Edits to a minibinder against Gp37 protein

The target was Gp37 protein from Ktedonobacterales.

Target sequence: MTEYPVDSPFLPGDALVGPIIRQIAAIIRQQVAGVSIVYETPPDAPPEHNGVLLALSGFRIISDTNGKLLVSVRVGVRHMIRRASFDENIAEAYAYIMPYLQAFSAWRNQTLNGLARQVTPTHGGVTQLVASGQTFVCLIVNLDVLTEFNIPTS

Starting binder sequence: MRYYVKIYKKDGELIIKKGPIKNPFAALFPDDDDGDNSLIVASDDPESEEEALEEALEHYERLFR

Backbone model:
């Protein structure tokens, strides 16, 4: 698949990060109840309550043999919570942990519709952000996506 | 100019990281060292780095007291 939607935040030549993030976003939209919107790139303005921001956290080349490149891509899932009180924010963040673990540990989601060999939730945490006069609690879940590409040798 | 201060505890010690930032919503990544009770405060046009730090410490104390 080499075509992107007209309003895609990813360039047409992005064969790695964009496709992966879009599949992760699709899983979240379909399988994590309560999510209001999924931003495939972090917005410049305050996100909606229960908005989810996706971004590349990094990548690592694992092996390069016989024209195959094995790459681990880390995607950060950041679920933004904006309730009236800190206790409500924390309680809601904790309640979202299991839905993300269930979605990304499920065997049917492991290949990201053929883009990956495996998706693994590796670690996460809860942090806070004060920005633009607003306080958010952010649940962070990091996903390691093991991918394989055929690289022509010539 | 926007400036961030990140505050967290590790092994009972308060750790502070700070610097310029363009989009605070893009910088929300857990470090391996974040531990519990982490906070990022993004200040718009602080008069000094010390003022941004004091503001962030006030927020931290209010939130985690």
């Amino acid at each position: 698949m080499t075509e992107y939607p007209v309003d895609s935040p990813f360039l047409p030549g992005d064969a790695l990060v964009g496709p992966i993030i879009r599949q992760i976003a699709a899983i979240i939209r379909q399988q994590v109840a309560g999510v209001s919107i999924v931003y495939e790139t972090p917005p410049d303005a305050p996100p909606e309550h229960n908005g989810v921001l996706l971004a590349l956290s990094g990548f690592r080349i694992i092996s390069d043999t016989n024209g195959k490149l094995l790459v681990s891509v880390r995607v950060g899932v950041r679920h933004m919570i904006r309730r009236a009180s800190f206790d409500e924010n924390i309680a809601e963040a904790y309640a979202y942990i299991m839905p993300y673990l269930q979605a990304f540990s499920a065997w049917r989601n492991q290949t990201l519709n053929g883009l990956a060999r495996q998706v693994t939730p590796t670690h996460g945490g809860v942090t806070q952000l004060v920005a633009s006069g607003q306080t958010f609690v952010c649940l962070i879940v990091n996903l390691d996506v093991l991918t394989e590409f055929n690289i022509p040798t010539s | 100019m926007r400036y961030y201060v990140k505050i967290y505890k590790k092994d009972g010690e308060l750790i502070i990281k700070k610097g310029p930032i363009k989009n605070p919503f893009a910088a929300l990544f857990p470090d391996d060292d974040d531990g519990d009770n982490s906070l990022i405060v993004a200040s718009d046009d602080p008069e000094s780095e010390e003022e941004a730090l004091e503001e962030a410490l006030e927020h931290y104390e209010r939130l985690f007291r």

All structures and binding outcomes here were computed by a predictive model, and none was measured experimentally.

1. As a result of A26I, A42R and L63F, much predicted affinity was lost relative to the starting design. In the binder, A26 of helix 1 had rested against target P42, A42 of strand 3 against target A131, and L63 of helix 2 against target Q128. The larger side chains may have crowded these sites, but the variant could not be placed reliably.

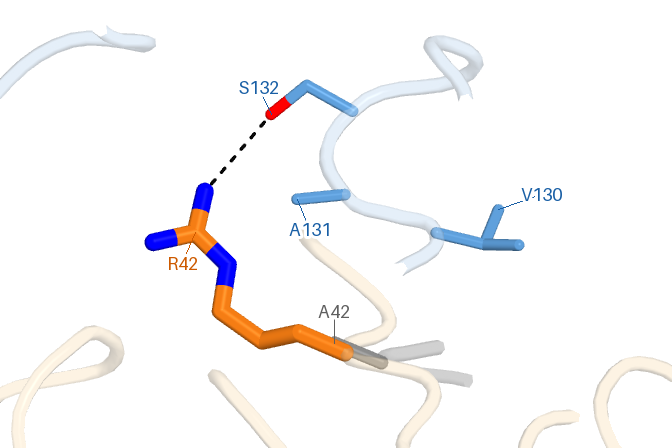
A42R near target V130, A131 and S132, with the old side chain gray, the new one orange and target residues blue. Dashes in these pictures mark polar contacts in a single prediction; only those that persist from model to model count as bonds in the text.

2. With L28I in place, predicted binding stayed about level. This helix 1 residue kept its backbone hydrogen bond to target R78 and its contact with L129, while trading packing on M80 and C138 for packing on R78. The largely nonpolar site apparently accepted either isomer, and the starting design was retained.

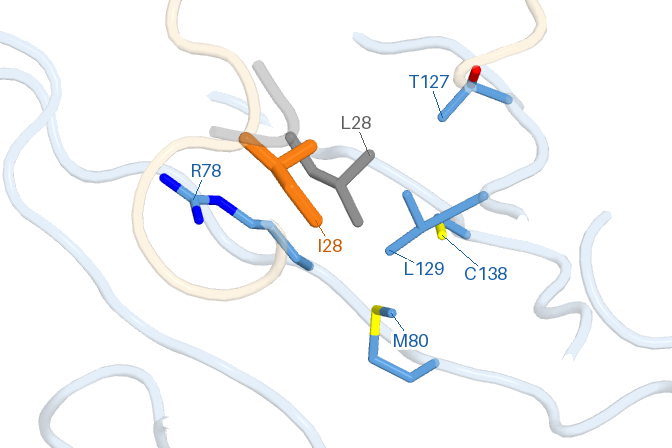
L28I with target R78, M80, L129 and C138.

3. The variant with R2A, L28W and H59K was predicted to bind on par with the starting design, which again was kept. Tryptophan spread across target R78, T127, Q128, L129 and C138, but binder P30 left target I140. Binder K59 lay against target V130 as histidine had, and binder R2 had been peripheral. Position 28 seemed to have room for bulk, with no evident benefit.

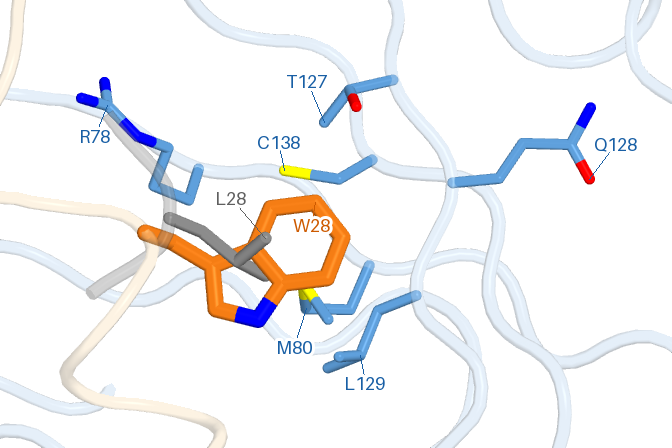
L28W with target R78, T127, Q128, L129 and C138.

4. For F25Y, L28V and L63I, predicted binding improved greatly. In helix 1, Y25 kept the ring's contacts with target A45, P46, P47, L129 and F136 and added A131. V28 still reached target L129 and C138, while I63 only grazed target Q128. The unedited binder F29 gained packing on target P42, L53 and L54, so a smaller residue 28 may have let the helix settle differently. No edit could be credited alone, and all three were carried forward.

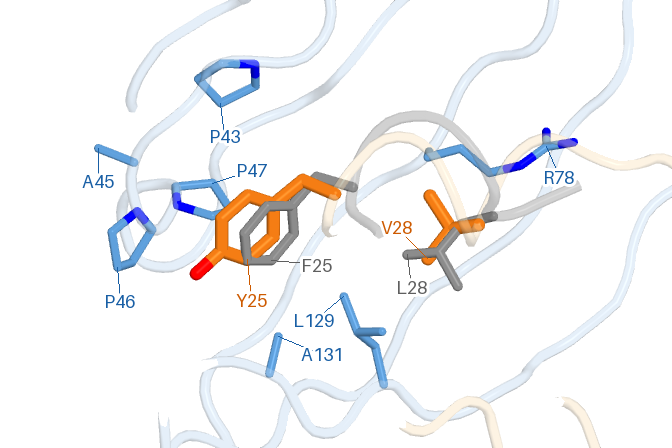
F25Y and L28V with target A45, P46, P47, R78, L129 and A131.

5. P24R, A26P and F64L were expected to make binding far weaker than in the best design so far. Binder P24 and F64 had made only slight contact, and A26 had leaned on target P42. No dependable complex emerged. Moving proline from the start of helix 1 to a later position may have disturbed the helix.

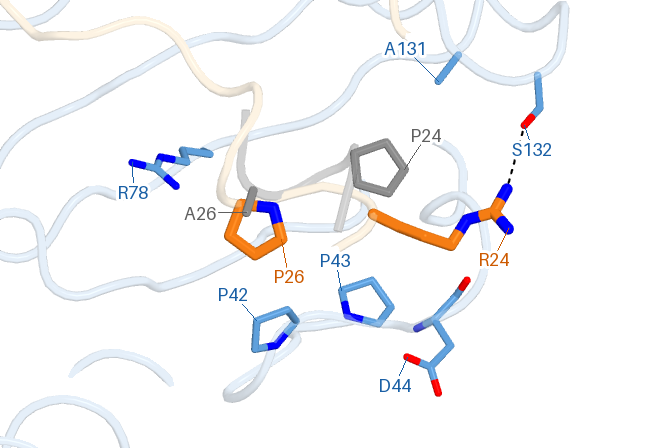
P24R and A26P near target P42, P43, D44 and A131.

6. When P24K, D31K and S38G were applied, predicted binding went down sharply, and the binder's position became uncertain. Its loop residue D31 had hydrogen-bonded to target H123 and N142, and S38 in strand 3 to target T127 and Q128. Glycine removed a hydroxyl and may have loosened the strand, while the two lysines added positive charge near target R78.

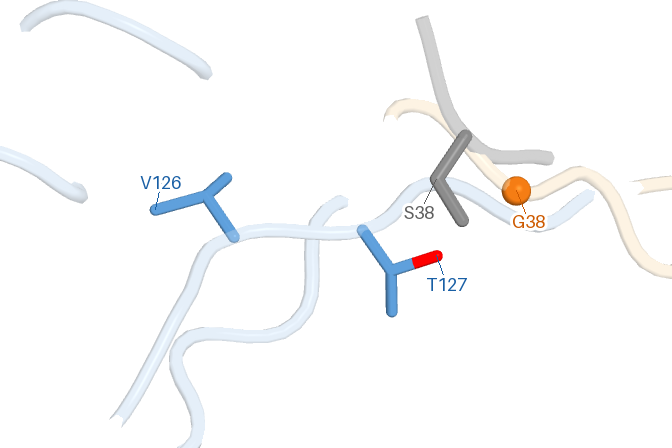
S38G beside target V126 and T127.

7. As a result of F29H, predicted affinity dropped steeply. The phenyl ring in helix 1 had covered target P42, L53, L54, A55, G76 and R78, whereas histidine made only a hydrogen bond to R78. Contacts gained elsewhere did not compensate. This single edit suggested that a smaller, polar ring suited the mostly hydrophobic patch poorly.

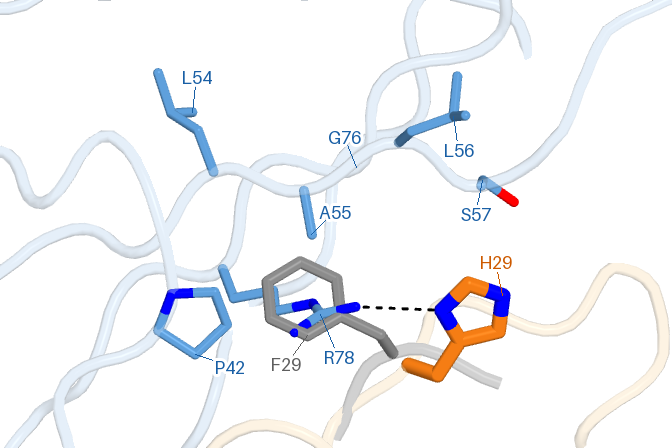
F29H with target P42, L54, A55, G76 and R78.

8. With K9E in place, predicted binding was essentially unchanged. Neither side chain at this strand 1 position held a stable contact with the target, which probably explained why reversing the charge mattered so little. The edit was not kept.

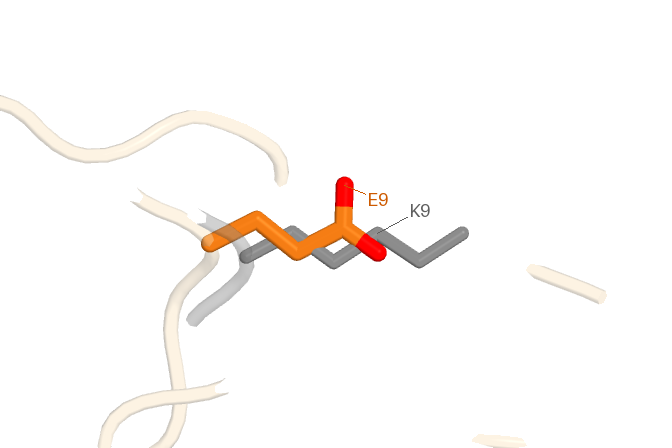
K9E, with no target residue near enough to be drawn.

9. The variant with Y25L, D44E and F64L was predicted to bind far more weakly than the best design so far. L25 touched target P43, P47 and L53 but gave up A45, P46, L129, A131 and F136. At binder position 44, in strand 3, glutamate lost the aspartate's hydrogen bond to target S132, and position 64 remained marginal. Leucine probably could not span the surface that the aromatic ring had covered.

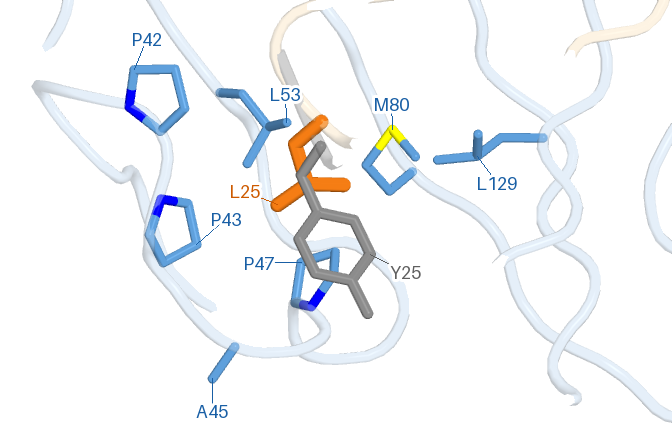
Y25L with target P43, A45, P47, L53 and L129.

10. For P24A, F29M and A42G, predicted binding suffered badly. M29 retained part of the phenylalanine's site but no longer packed against target L53 or R78. G42 kept its backbone pairing with target V130 yet lost A131, and binder V41 came off V130. Position 24 changed little. Both a thinner hydrophobic anchor and a more flexible strand could have contributed.

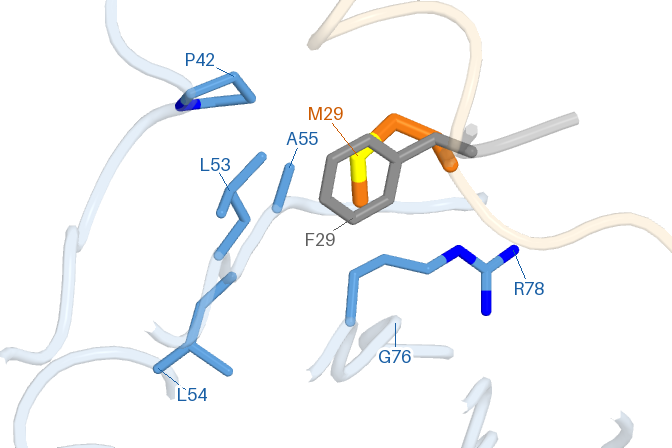
F29M with target P42, L53, L54, A55, G76 and R78.

11. V28I, L39K and I63R were expected to weaken binding greatly, and the model found no convincing arrangement for the pair. Binder L39 in strand 3 had lain against target Q128, with I63 at its fringe, so two charges replaced nonpolar groups at one spot. Isoleucine at 28 had been tolerated in design 2, though with different neighbours.

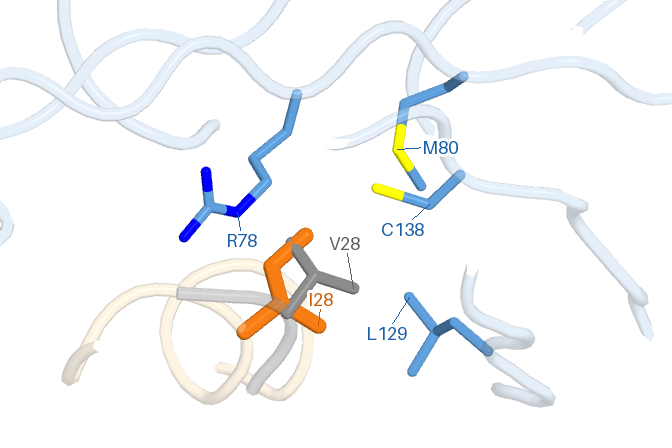
V28I near target R78, M80, L129 and C138.

12. When P24T, Y25R and A26G were applied, predicted binding fell a long way, leaving no trustworthy complex. Arginine put a charge where tyrosine had lain among target prolines, L129 and F136. Glycine removed the methyl group that had met target P42 and may also have destabilized helix 1.

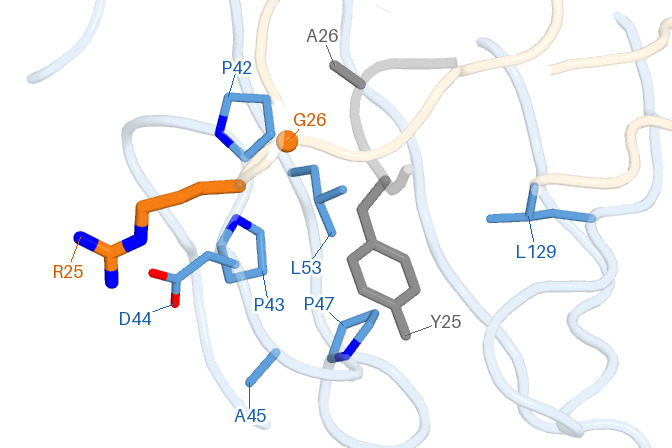
Y25R and A26G, laid onto the earlier design's pose, with target P42, P43, A45, P47 and L129.

13. As a result of N23Q, I40L and D44R, a large share of predicted affinity was lost. Binder N23, just before helix 1, had hydrogen-bonded to the backbone of target P42 and P43. In strand 3, I40 had paired with target Q128 and V130 and packed on L129, and D44 had bonded to target S132. Each contact plausibly depended on side-chain length or shape, but the new structure was too uncertain to show which had failed.

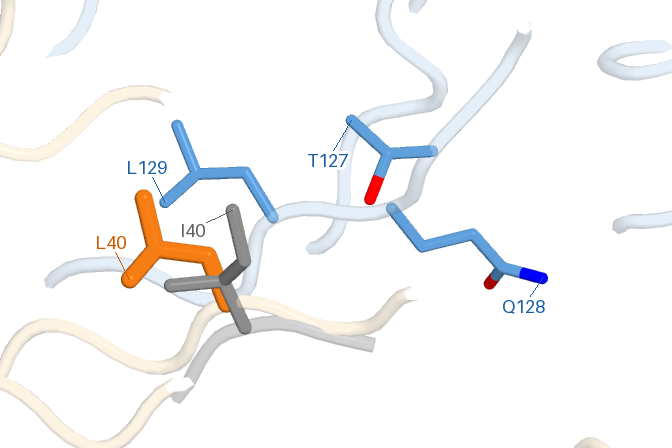
I40L beside target T127, Q128 and L129.

14. With A42V in place, predicted binding rose. Valine kept the backbone pairing with target V130 and the packing on A131, while binder A26 slipped off target P42, so the contacts did not explain the gain. Beta-branched residues favor strands, and valine may have steadied strand 3. The edit joined the best design so far.

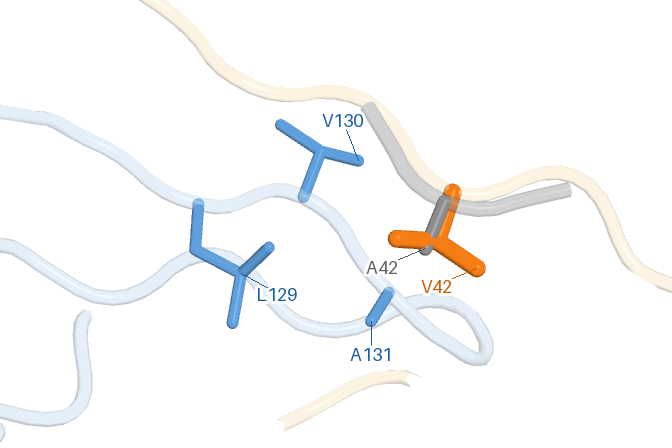
A42V with target L129, V130 and A131.

15. The variant with Y25F, D31F and I63L was predicted to bind much more weakly than design 14. The binder shifted, and F25 additionally reached target P43, L53 and M80. Binder V28 lost its hydrogen bond and packing with target R78, which now bonded to the backbone of binder residues 24 and 25. F31 traded a hydrogen bond to target N142 for packing on G124, G125 and I140, and L63 stayed peripheral. Broader contact apparently did not offset the displacement of helix 1.

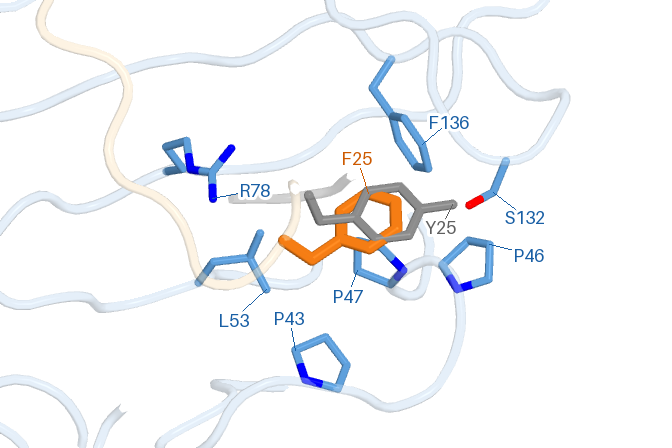
Y25F with target P43, P46, P47, L53, R78 and F136.

16. For V28I, R62T and F64M, predicted binding suffered severely. I28 left target R78, L129 and C138 and merely brushed L56, while binder F29 lost target P42, L53 and L54. Binder positions 62 and 64 made little or no contact before or after. The extra carbon at 28 may have unseated helix 1 in this sequence, although the same residue had been neutral in design 2 and was not tested alone here.

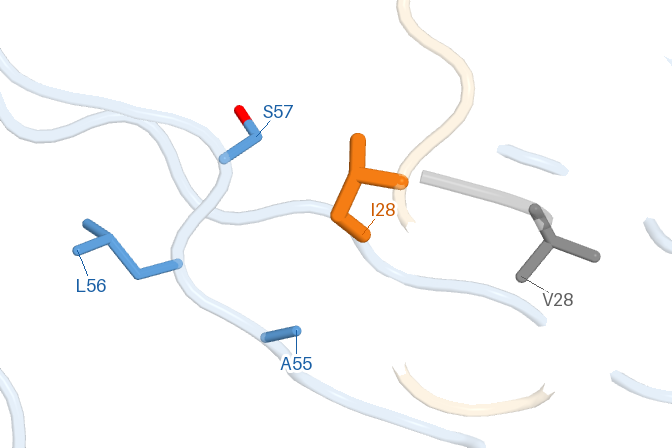
V28I, with the old binder laid onto the new pose, near target A55, L56 and S57.

17. P24F, F29I and I40F were expected to make binding much weaker, and no reliable placement was obtained. Isoleucine replaced the binder ring that had covered target L53, L54 and A55. Phenylalanines were added at marginal position 24 and at position 40, where the strand met target L129. Lost coverage and crowding were both plausible causes.

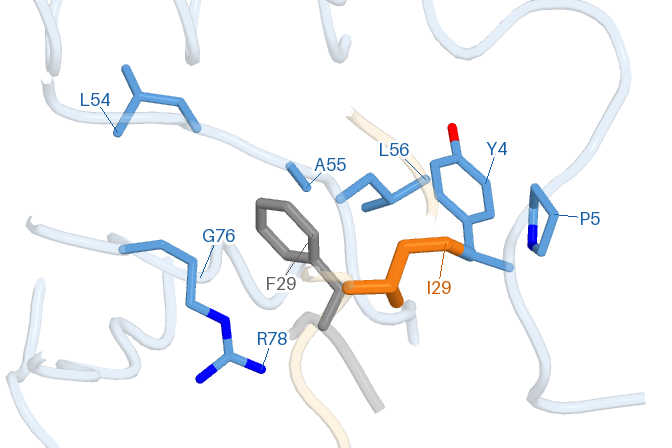
F29I with target L54, A55, L56, G76 and R78.

18. When K6Y, P30L and D31F were applied, predicted binding went up. The new side chains did little directly: Y6 in strand 1 skimmed target T127, L30 at the end of helix 1 had no lasting contact, and F31 gave up the bond to target N142 and grazed R78 and I140. However, binder D32 gained a salt bridge with target R78, and V28 reached target M80. The edits may have reshaped the loop to present D32. D31F had also appeared in design 15, so it could not be credited alone. All three were kept.

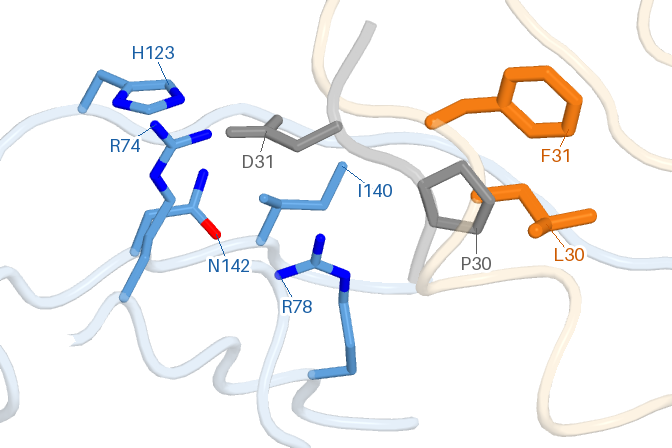
D31F and P30L near target R78, H123, I140 and N142.

Design 18 was the best overall. It carried K6Y, F25Y, L28V, P30L, D31F, A42V and L63I, had a confidently modelled interface, and was predicted to bind far better than the starting design.

Final binder sequence: MRYYVYIYKKDGELIIKKGPIKNPYAAVFLFDDDGDNSLIVVSDDPESEEEALEEALEHYERIFR

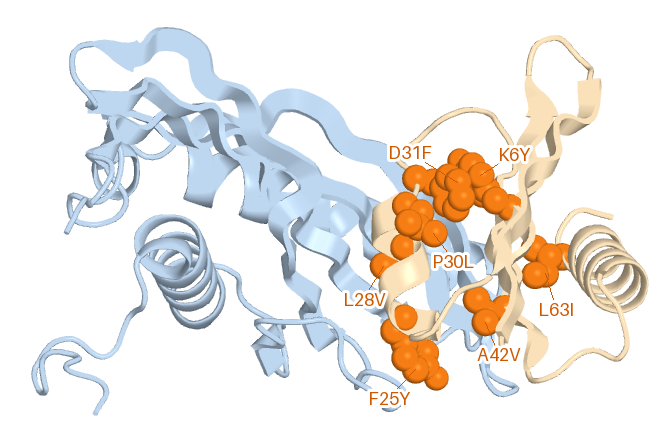
The final complex, with the target pale blue, the binder pale orange and side chains that differ from the start as orange spheres.

The predictions favored a binder that laid a hydrophobic helix on the target and paired a strand with target Q128 and V130. On the helix, they favored tyrosine at 25 against the target's proline-rich loop, L129 and F136, compact valine at 28, and phenylalanine at 29 over target L53, L54 and A55. On the strand, they favored beta-branched residues at 40 to 42. Polar contacts lay around this core, from binder N23 to the backbone of target P42 and P43, from S38 to target T127, and from acidic D32 to target R78.

The clearest thing to avoid was a polar replacement for binder F29. Losing the ring at 25, or introducing glycine or positive charge at the interface's main contacts, also accompanied weaker predicted binding, though only in combination with other edits.